User: The target is a DUF4145 domain-containing protein from an Actinomycetes bacterium: MTHFKIKQAIQMGFFLEAIALIDSVSTDRFESILSRATGKELVFRELAATIKEFKILKIQFIDDHSLVDEFEKWIHSRNRWIHEFARLAENENMNYRDRRKATQACAIAGHELLKRLIRADKKLGSAL

The starting design is a 68-residue minibinder: MSKAEKFKKAVERIKKEGGPPEELLYAVILKNRRKGKVTPELLKEYAEVLIKAGSPTAKEILEKVKSL

What is the site like?

Reply: It joins two stretches of the target. One includes Phe14, Phe15, Leu16 and Glu17, where a loop enters a helix. The other runs from Asn79 to Arg100, with hydrophobic Ile82, Phe85, Leu88 and Tyr96 among polar and charged neighbours. All structures and outcomes here are computed predictions, not measurements.

User: The first step changes binder Ile14 to Leu and Glu23 to Gln. What happens?

Reply: The starting design has no reliable placement, so the old contacts are unknown. The pair ranks better and becomes the baseline, the best design so far, on which the next step builds. Leu14, in helix 1, rests against target Leu88 and Tyr96. Gln23, in helix 2, meets target Phe14 and Leu16 and hydrogen-bonds to the target's Glu17 backbone. Either substitution could be responsible.

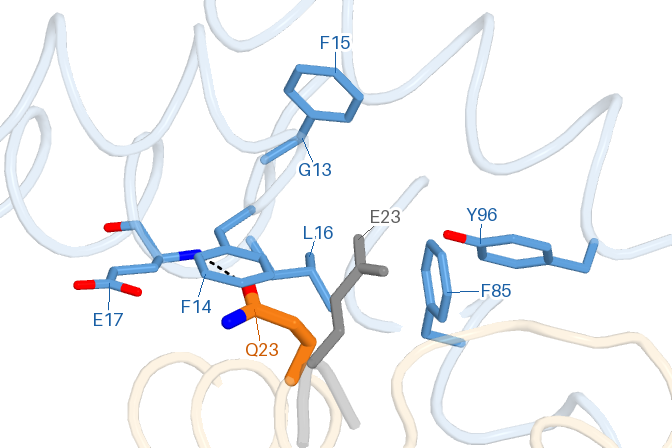
Binder Glu23 to Gln near target Phe14, Leu16 and Glu17, with the old side chain gray, the new one orange and target residues blue. Here and below, any dashes link polar atoms that lie close in one sampled model; a bond that most other predictions lack is treated as absent in the text.

User: What about binder Lys31 to Glu, in helix 2?

Reply: Lys31 only grazes target Ile82. The variant ranks far worse and loses its defined placement, which so faint a contact does not explain.

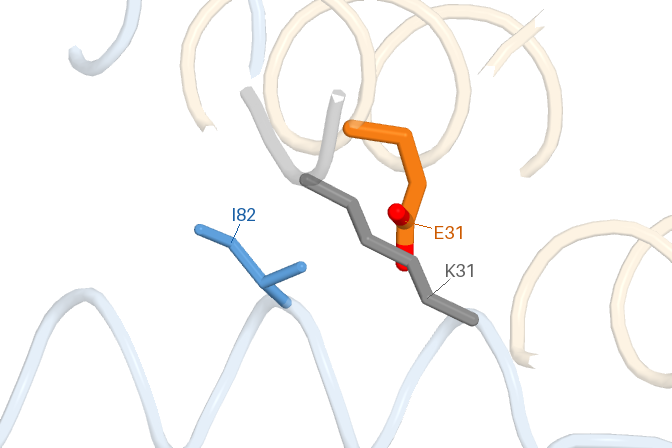
Binder Lys31 to Glu, overlaid on the earlier pose beside target Ile82.

User: And binder Gln23 to Glu?

Reply: Gln23 touches target Phe14, Leu16 and the Glu17 backbone. Computed binding goes down sharply, and no dependable pose remains. Leu14 alone is apparently not enough to settle this version of the binder.

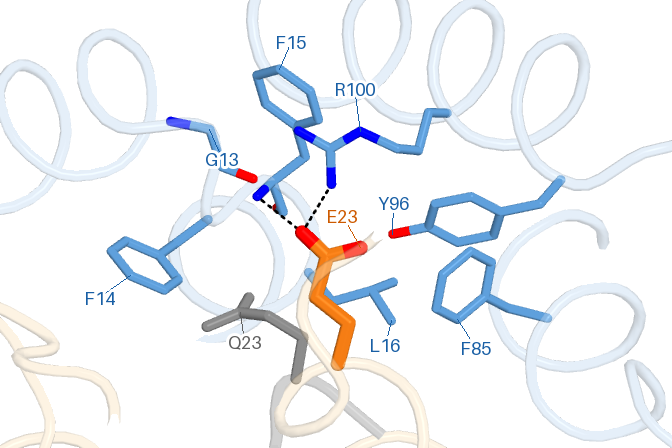
Binder Gln23 to Glu near target Phe14, Phe15 and Leu16.

User: How does binder Gly19 to Pro fare?

Reply: This loop glycine brushes target Tyr96. The substitution is predicted to destabilize the complex greatly. The placement becomes uncertain, perhaps because proline restricts the turn between the binder's first two helices.

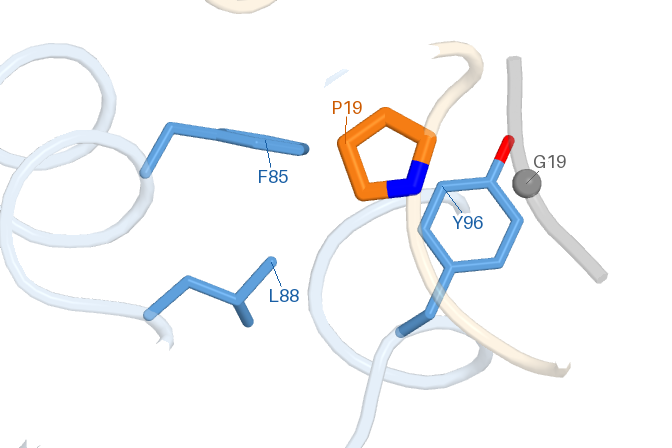
Binder Gly19 to Pro, overlaid on the earlier pose near target Phe85, Leu88 and Tyr96.

User: What does binder Thr39 to Glu do?

Reply: Thr39 lies in a loop with no lasting target contact. The variant ranks better and becomes the baseline. Glu39 also stays off the interface, but binder Phe7 now meets target Ala89, and binder Gln23 and Ala27 reach target Phe85, while binder Arg13 leaves target Leu88 and Asn91. The effect seems indirect, and the contacts do not reveal its cause.

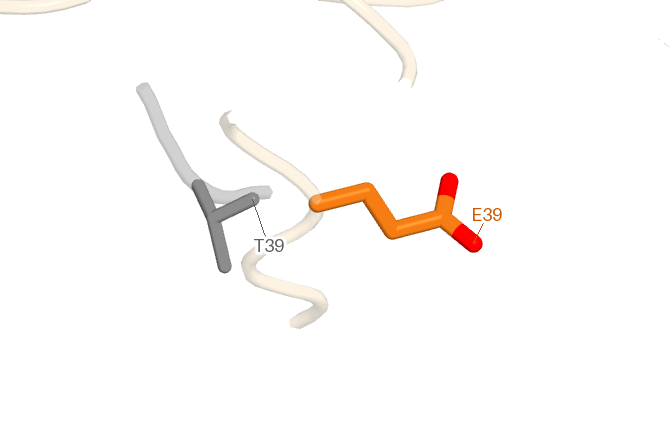
Binder Thr39 to Glu, with the old binder overlaid on the new pose and no target residue close enough to draw.

User: Suppose the binder takes Lys6 to Tyr, Glu17 to Asp and Pro20 to Glu.

Reply: Lys6 and Glu17, in helix 1, touch target Glu90 and Tyr96 respectively, and the loop's Pro20 touches target Phe14. Computed binding goes down. Those partners remain, and Glu20 adds a hydrogen bond to target Tyr96 and a salt bridge to Arg100. However, some packing against target Phe85, Leu88 and Ala89 disappears, which may outweigh the polar gains.

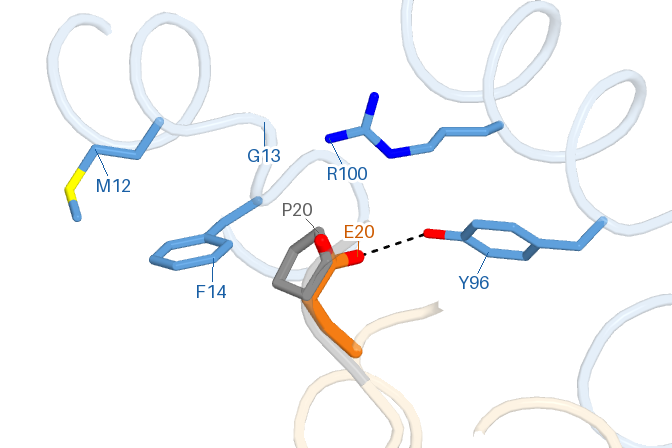
Binder Pro20 to Glu near target Phe14, Tyr96 and Arg100.

User: What does binder Lys31 to Glu do on this baseline?

Reply: Here Lys31 lies against target Ala86. The substitution is predicted to stabilize the complex and is kept. Glu31 retains that contact and hydrogen-bonds to target His83. Only binder Glu39 distinguishes this from the earlier attempt, so it may favor a pose in which the carboxylate can reach the histidine.

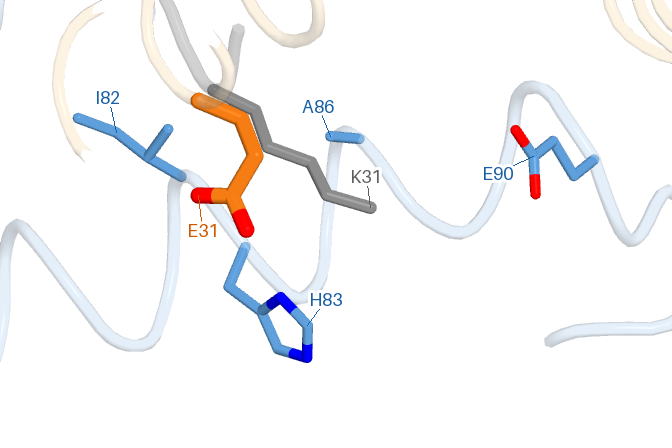
Binder Lys31 to Glu near target His83 and Ala86.

User: And binder Gln23 to Glu in this setting?

Reply: Gln23 now touches target Phe14, Leu16 and Phe85, and hydrogen-bonds to the backbone of target Phe15, Leu16 and Glu17. Computed binding goes up, making this the baseline. Glu23 keeps all of that and adds packing against target Phe15. Backbone NH groups exposed at the start of a helix suit a negative charge, a likely reason for the gain. Given the earlier result, this seems to pay only once the binder is seated.

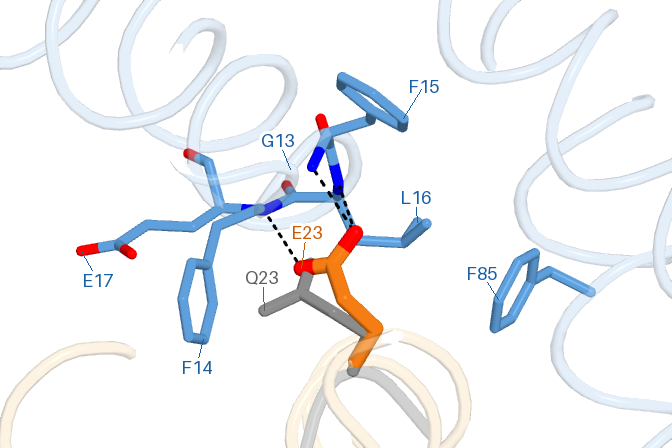
Binder Gln23 to Glu near target Phe15, Leu16, Glu17 and Phe85.

User: How about binder Arg13 to Lys with Leu30 to Tyr?

Reply: Arg13, in helix 1, hydrogen-bonds to the backbone of target Glu92 and Met94. Leu30, in helix 2, sits against target Ala20 and Ile82. The pair ranks worse. Tyr30 keeps both partners, but Lys13 holds only Glu92, and binder Leu68 leaves target Ala20. Neither substitution can be blamed alone.

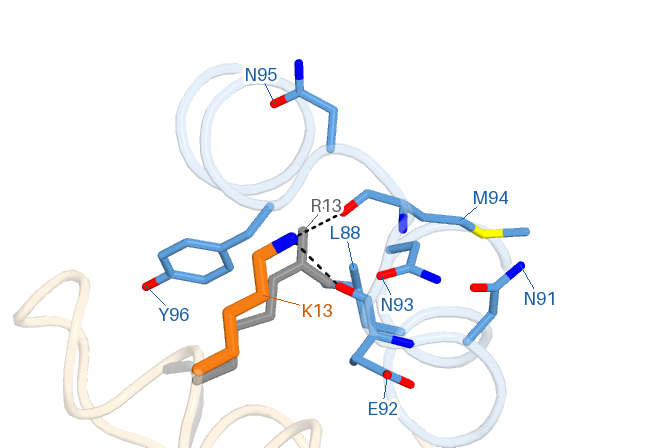
Binder Arg13 to Lys near target Glu92 and Met94.

User: What follows from binder Glu23 to Leu, Leu30 to Met and Arg34 to Ile?

Reply: Glu23 caps the target helix at Phe15 to Glu17, Leu30 touches target Ala20 and Ile82, and Arg34, also in helix 2, touches target Asn79. Computed binding goes down steeply. Leu23 makes no backbone hydrogen bonds, Met30 loses Ala20, and Ile34 adds Ile82. Losing the cap is plausibly costly, though the other changes may contribute.

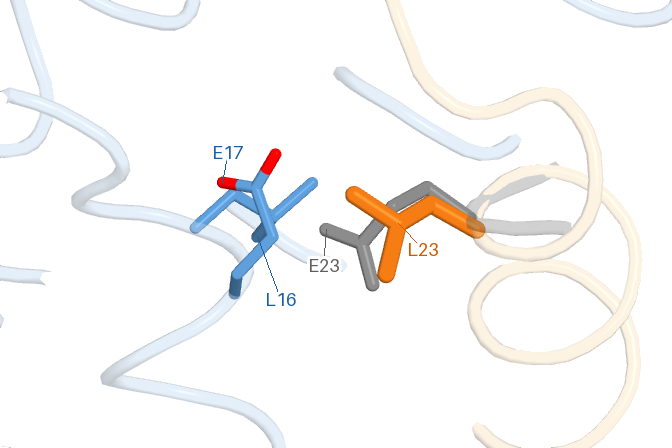
Binder Glu23 to Leu near target Leu16 and Glu17, with the old binder overlaid on the new pose.

User: And binder Glu23 to Trp alone?

Reply: Glu23 holds that same backbone, beside target Phe14 and Phe85. The variant ranks far worse and cannot be placed reliably. A bulky indole probably neither fits there nor replaces the carboxylate as a hydrogen-bond acceptor.

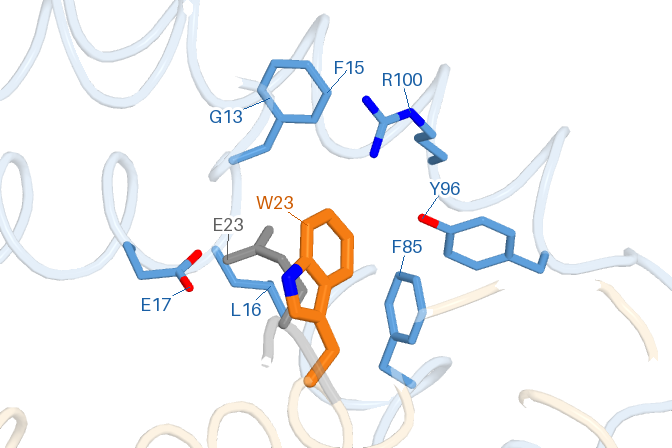
Binder Glu23 to Trp near target Phe15, Leu16, Glu17 and Phe85.

User: What about binder Arg13 to Lys, Glu31 to Thr and Ser67 to Lys?

Reply: Arg13 bonds to target Glu92 and Met94, Glu31 bonds to target His83, and Ser67, in helix 4, has no regular partner. Together the substitutions are predicted to destabilize the complex severely, leaving no clear pose. Threonine may be too short to reach His83, but this step does not isolate it.

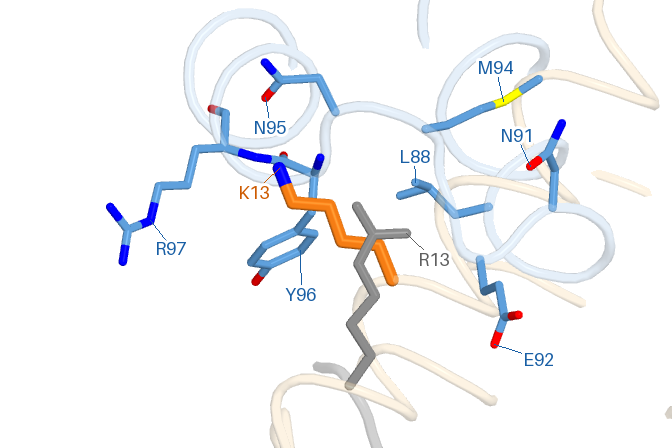
Binder Arg13 to Lys, overlaid on the earlier pose near target Glu92 and Met94.

User: How do binder Lys6 to Met and Leu24 to Met fare?

Reply: Lys6 touches target Glu90, while Leu24, in helix 2, nestles against target Phe85, Leu88 and Ala89. The pair ranks far worse. Met6 keeps its partner, but Met24 retains only Phe85. The binder shifts, and its Phe7 loses target Ala89. Branched leucine may fill this hydrophobic patch better, although both changes remain suspects.

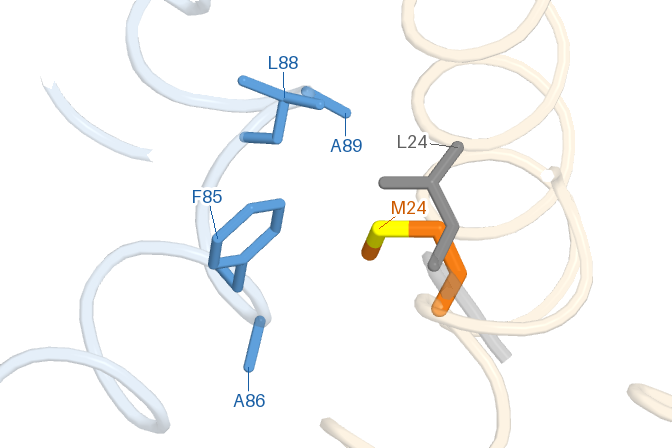
Binder Leu24 to Met near target Phe85, Leu88 and Ala89.

User: What does binder Arg34 to Ile do by itself?

Reply: Arg34 lies against target Asn79. Computed binding goes down a long way. Ile34 meets target Arg78 instead, while binder Phe7 loses target Ala89 and binder Arg13 trades the backbone of target Glu92 for that of Leu88. The long, polar arginine may help keep the whole binder aligned.

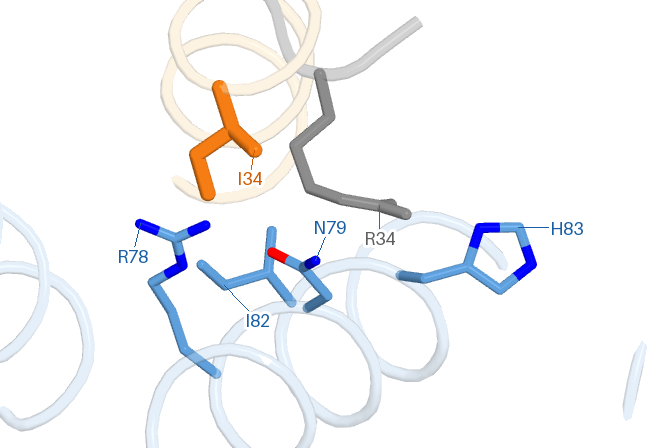
Binder Arg34 to Ile near target Arg78, Asn79 and Ile82.

User: And binder Tyr26 to Ile, in helix 2?

Reply: Tyr26 touches target Glu17 and hydrogen-bonds to it. The ranking is essentially unchanged, so the baseline stays. Ile26 lies against target Leu16 and Glu17, and the added hydrophobic contact may offset the lost bond.

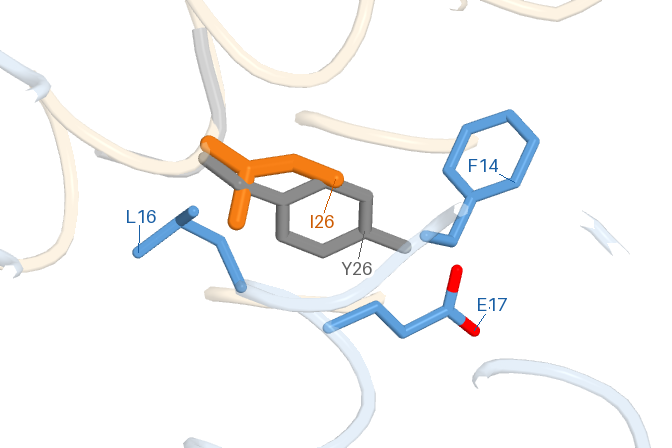
Binder Tyr26 to Ile near target Phe14, Leu16 and Glu17.

User: Suppose the binder combines Leu14 to Ile, Tyr26 to Ile and Val65 to Ala.

Reply: Leu14 touches target Phe85 and Tyr96, Tyr26 bonds to target Glu17, and Val65, in helix 4, has no persistent target contact. The combination ranks better and is carried forward. Ile14 keeps only Tyr96, Ile26 again meets target Leu16 and Glu17, and Ala65 stays off the interface. The binder's own Glu17 gains packing against target Arg97. Since Ile26 alone is neutral, the gain probably involves one or both of the other substitutions.

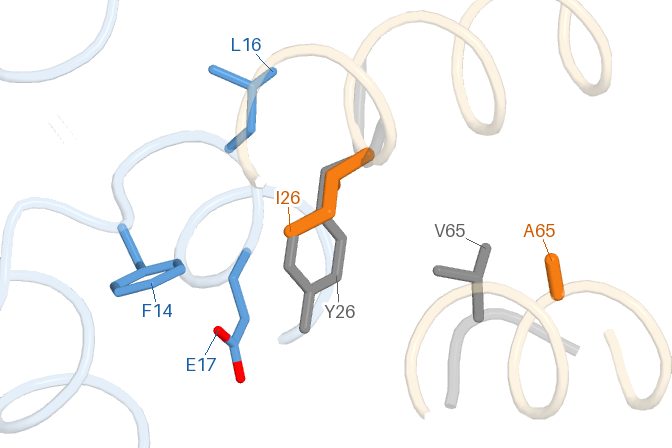
Binder Tyr26 to Ile and Val65 to Ala, with target Phe14, Leu16 and Glu17.

User: What about binder Arg13 to Lys alone?

Reply: In this baseline, Arg13 bonds only to the backbone of target Glu92. Computed binding holds about level, and arginine stays. Lys13 makes the same bond, suggesting that either long, positive donor serves here.

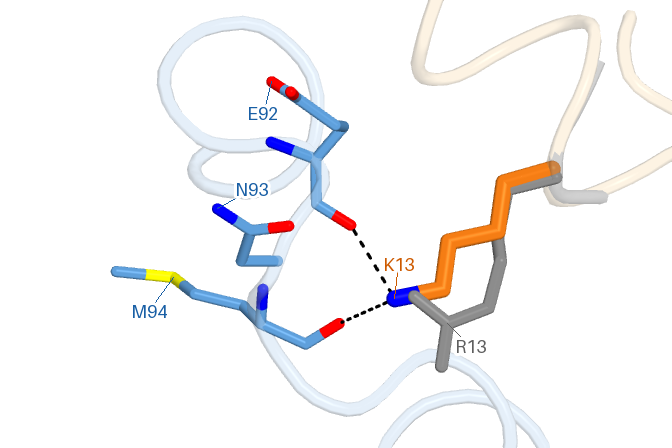
Binder Arg13 to Lys near target Glu92, Asn93 and Met94.

User: How does binder Glu23 to Lys fare?

Reply: Glu23 bonds to the backbone of target Phe15, Leu16 and Glu17. The charge reversal is predicted to destabilize the complex greatly. Lys23 forms a salt bridge with target Glu17 and still touches Phe85, but the backbone bonds vanish. Pairing with a nearby acid apparently cannot replace the helix cap.

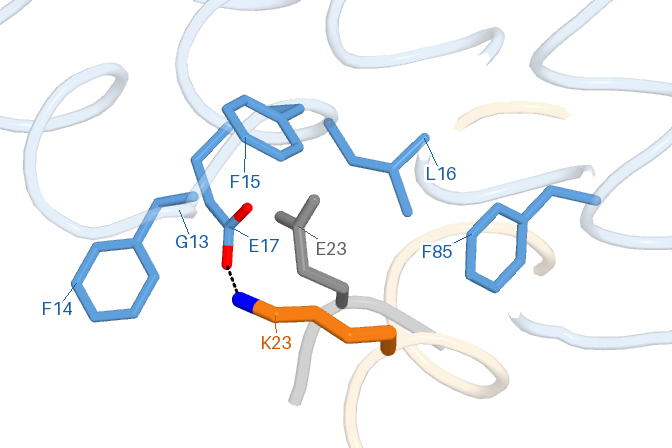
Binder Glu23 to Lys near target Phe15, Leu16, Glu17 and Phe85.

User: And binder Ile14 to Phe with Glu23 to Ala?

Reply: Ile14 touches target Tyr96, and Glu23 supplies the cap. The pair ranks far worse. The new phenylalanine reaches target Phe85, Leu88 and Tyr96, while Ala23 touches target Leu16 and Phe85 without hydrogen bonds. The missing carboxylate is the likelier cause, given the other results at that position, but it is not isolated here.

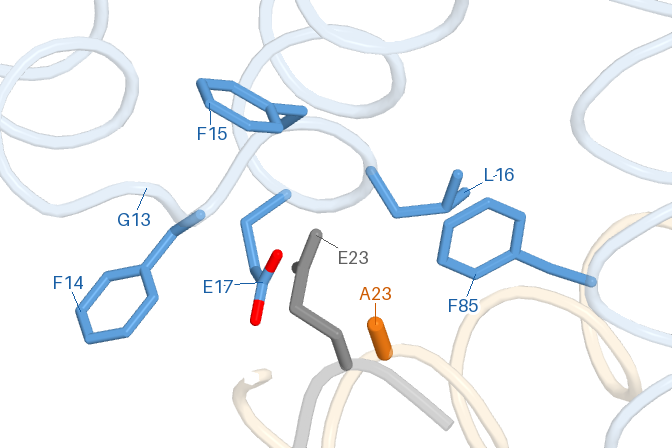
Binder Glu23 to Ala near target Leu16, Glu17 and Phe85.

User: Which design is best overall?

Reply: It is the baseline reached with Leu14 to Ile, Tyr26 to Ile and Val65 to Ala: MSKAEKFKKAVERIKKEGGPPEELLIAVILENRRKGKVEPELLKEYAEVLIKAGSPTAKEILEKAKSL

It ranks far better than the start and has a confidently predicted interface. Its net substitutions are Tyr26 to Ile, Lys31 to Glu, Thr39 to Glu and Val65 to Ala, since binder positions 14 and 23 are back to their starting residues.

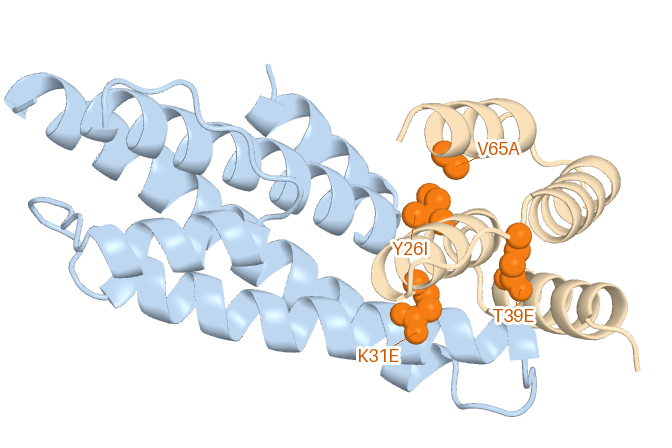
The final complex, with the target pale blue, the binder pale orange and side chains that differ from the start as orange spheres.

User: What does this target want from a binder?

Reply: Once the binder is seated, the predictions favor glutamate at position 23 to cap the target helix at Phe15 to Glu17, and glutamate at 31 to meet target His83. Both help only in designs carrying binder Glu39, itself outside the interface.

They also favor aliphatic packing: binder Leu24 against target Phe85, Leu88 and Ala89, binder Ile14 or Leu14 against target Tyr96, and binder Leu30 against target Ala20 and Ile82, though this evidence comes from combined substitutions. At the edges, they favor binder Arg34 beside target Asn79 and retain binder Glu17 paired with target Arg97. Binder position 13 tolerates arginine or lysine, and 26 tyrosine or isoleucine.

The predictions argue against hydrophobic or positive residues at binder position 23, isoleucine at 34 and proline at 19, and against gaining a salt bridge at the expense of backbone hydrogen bonds or central packing.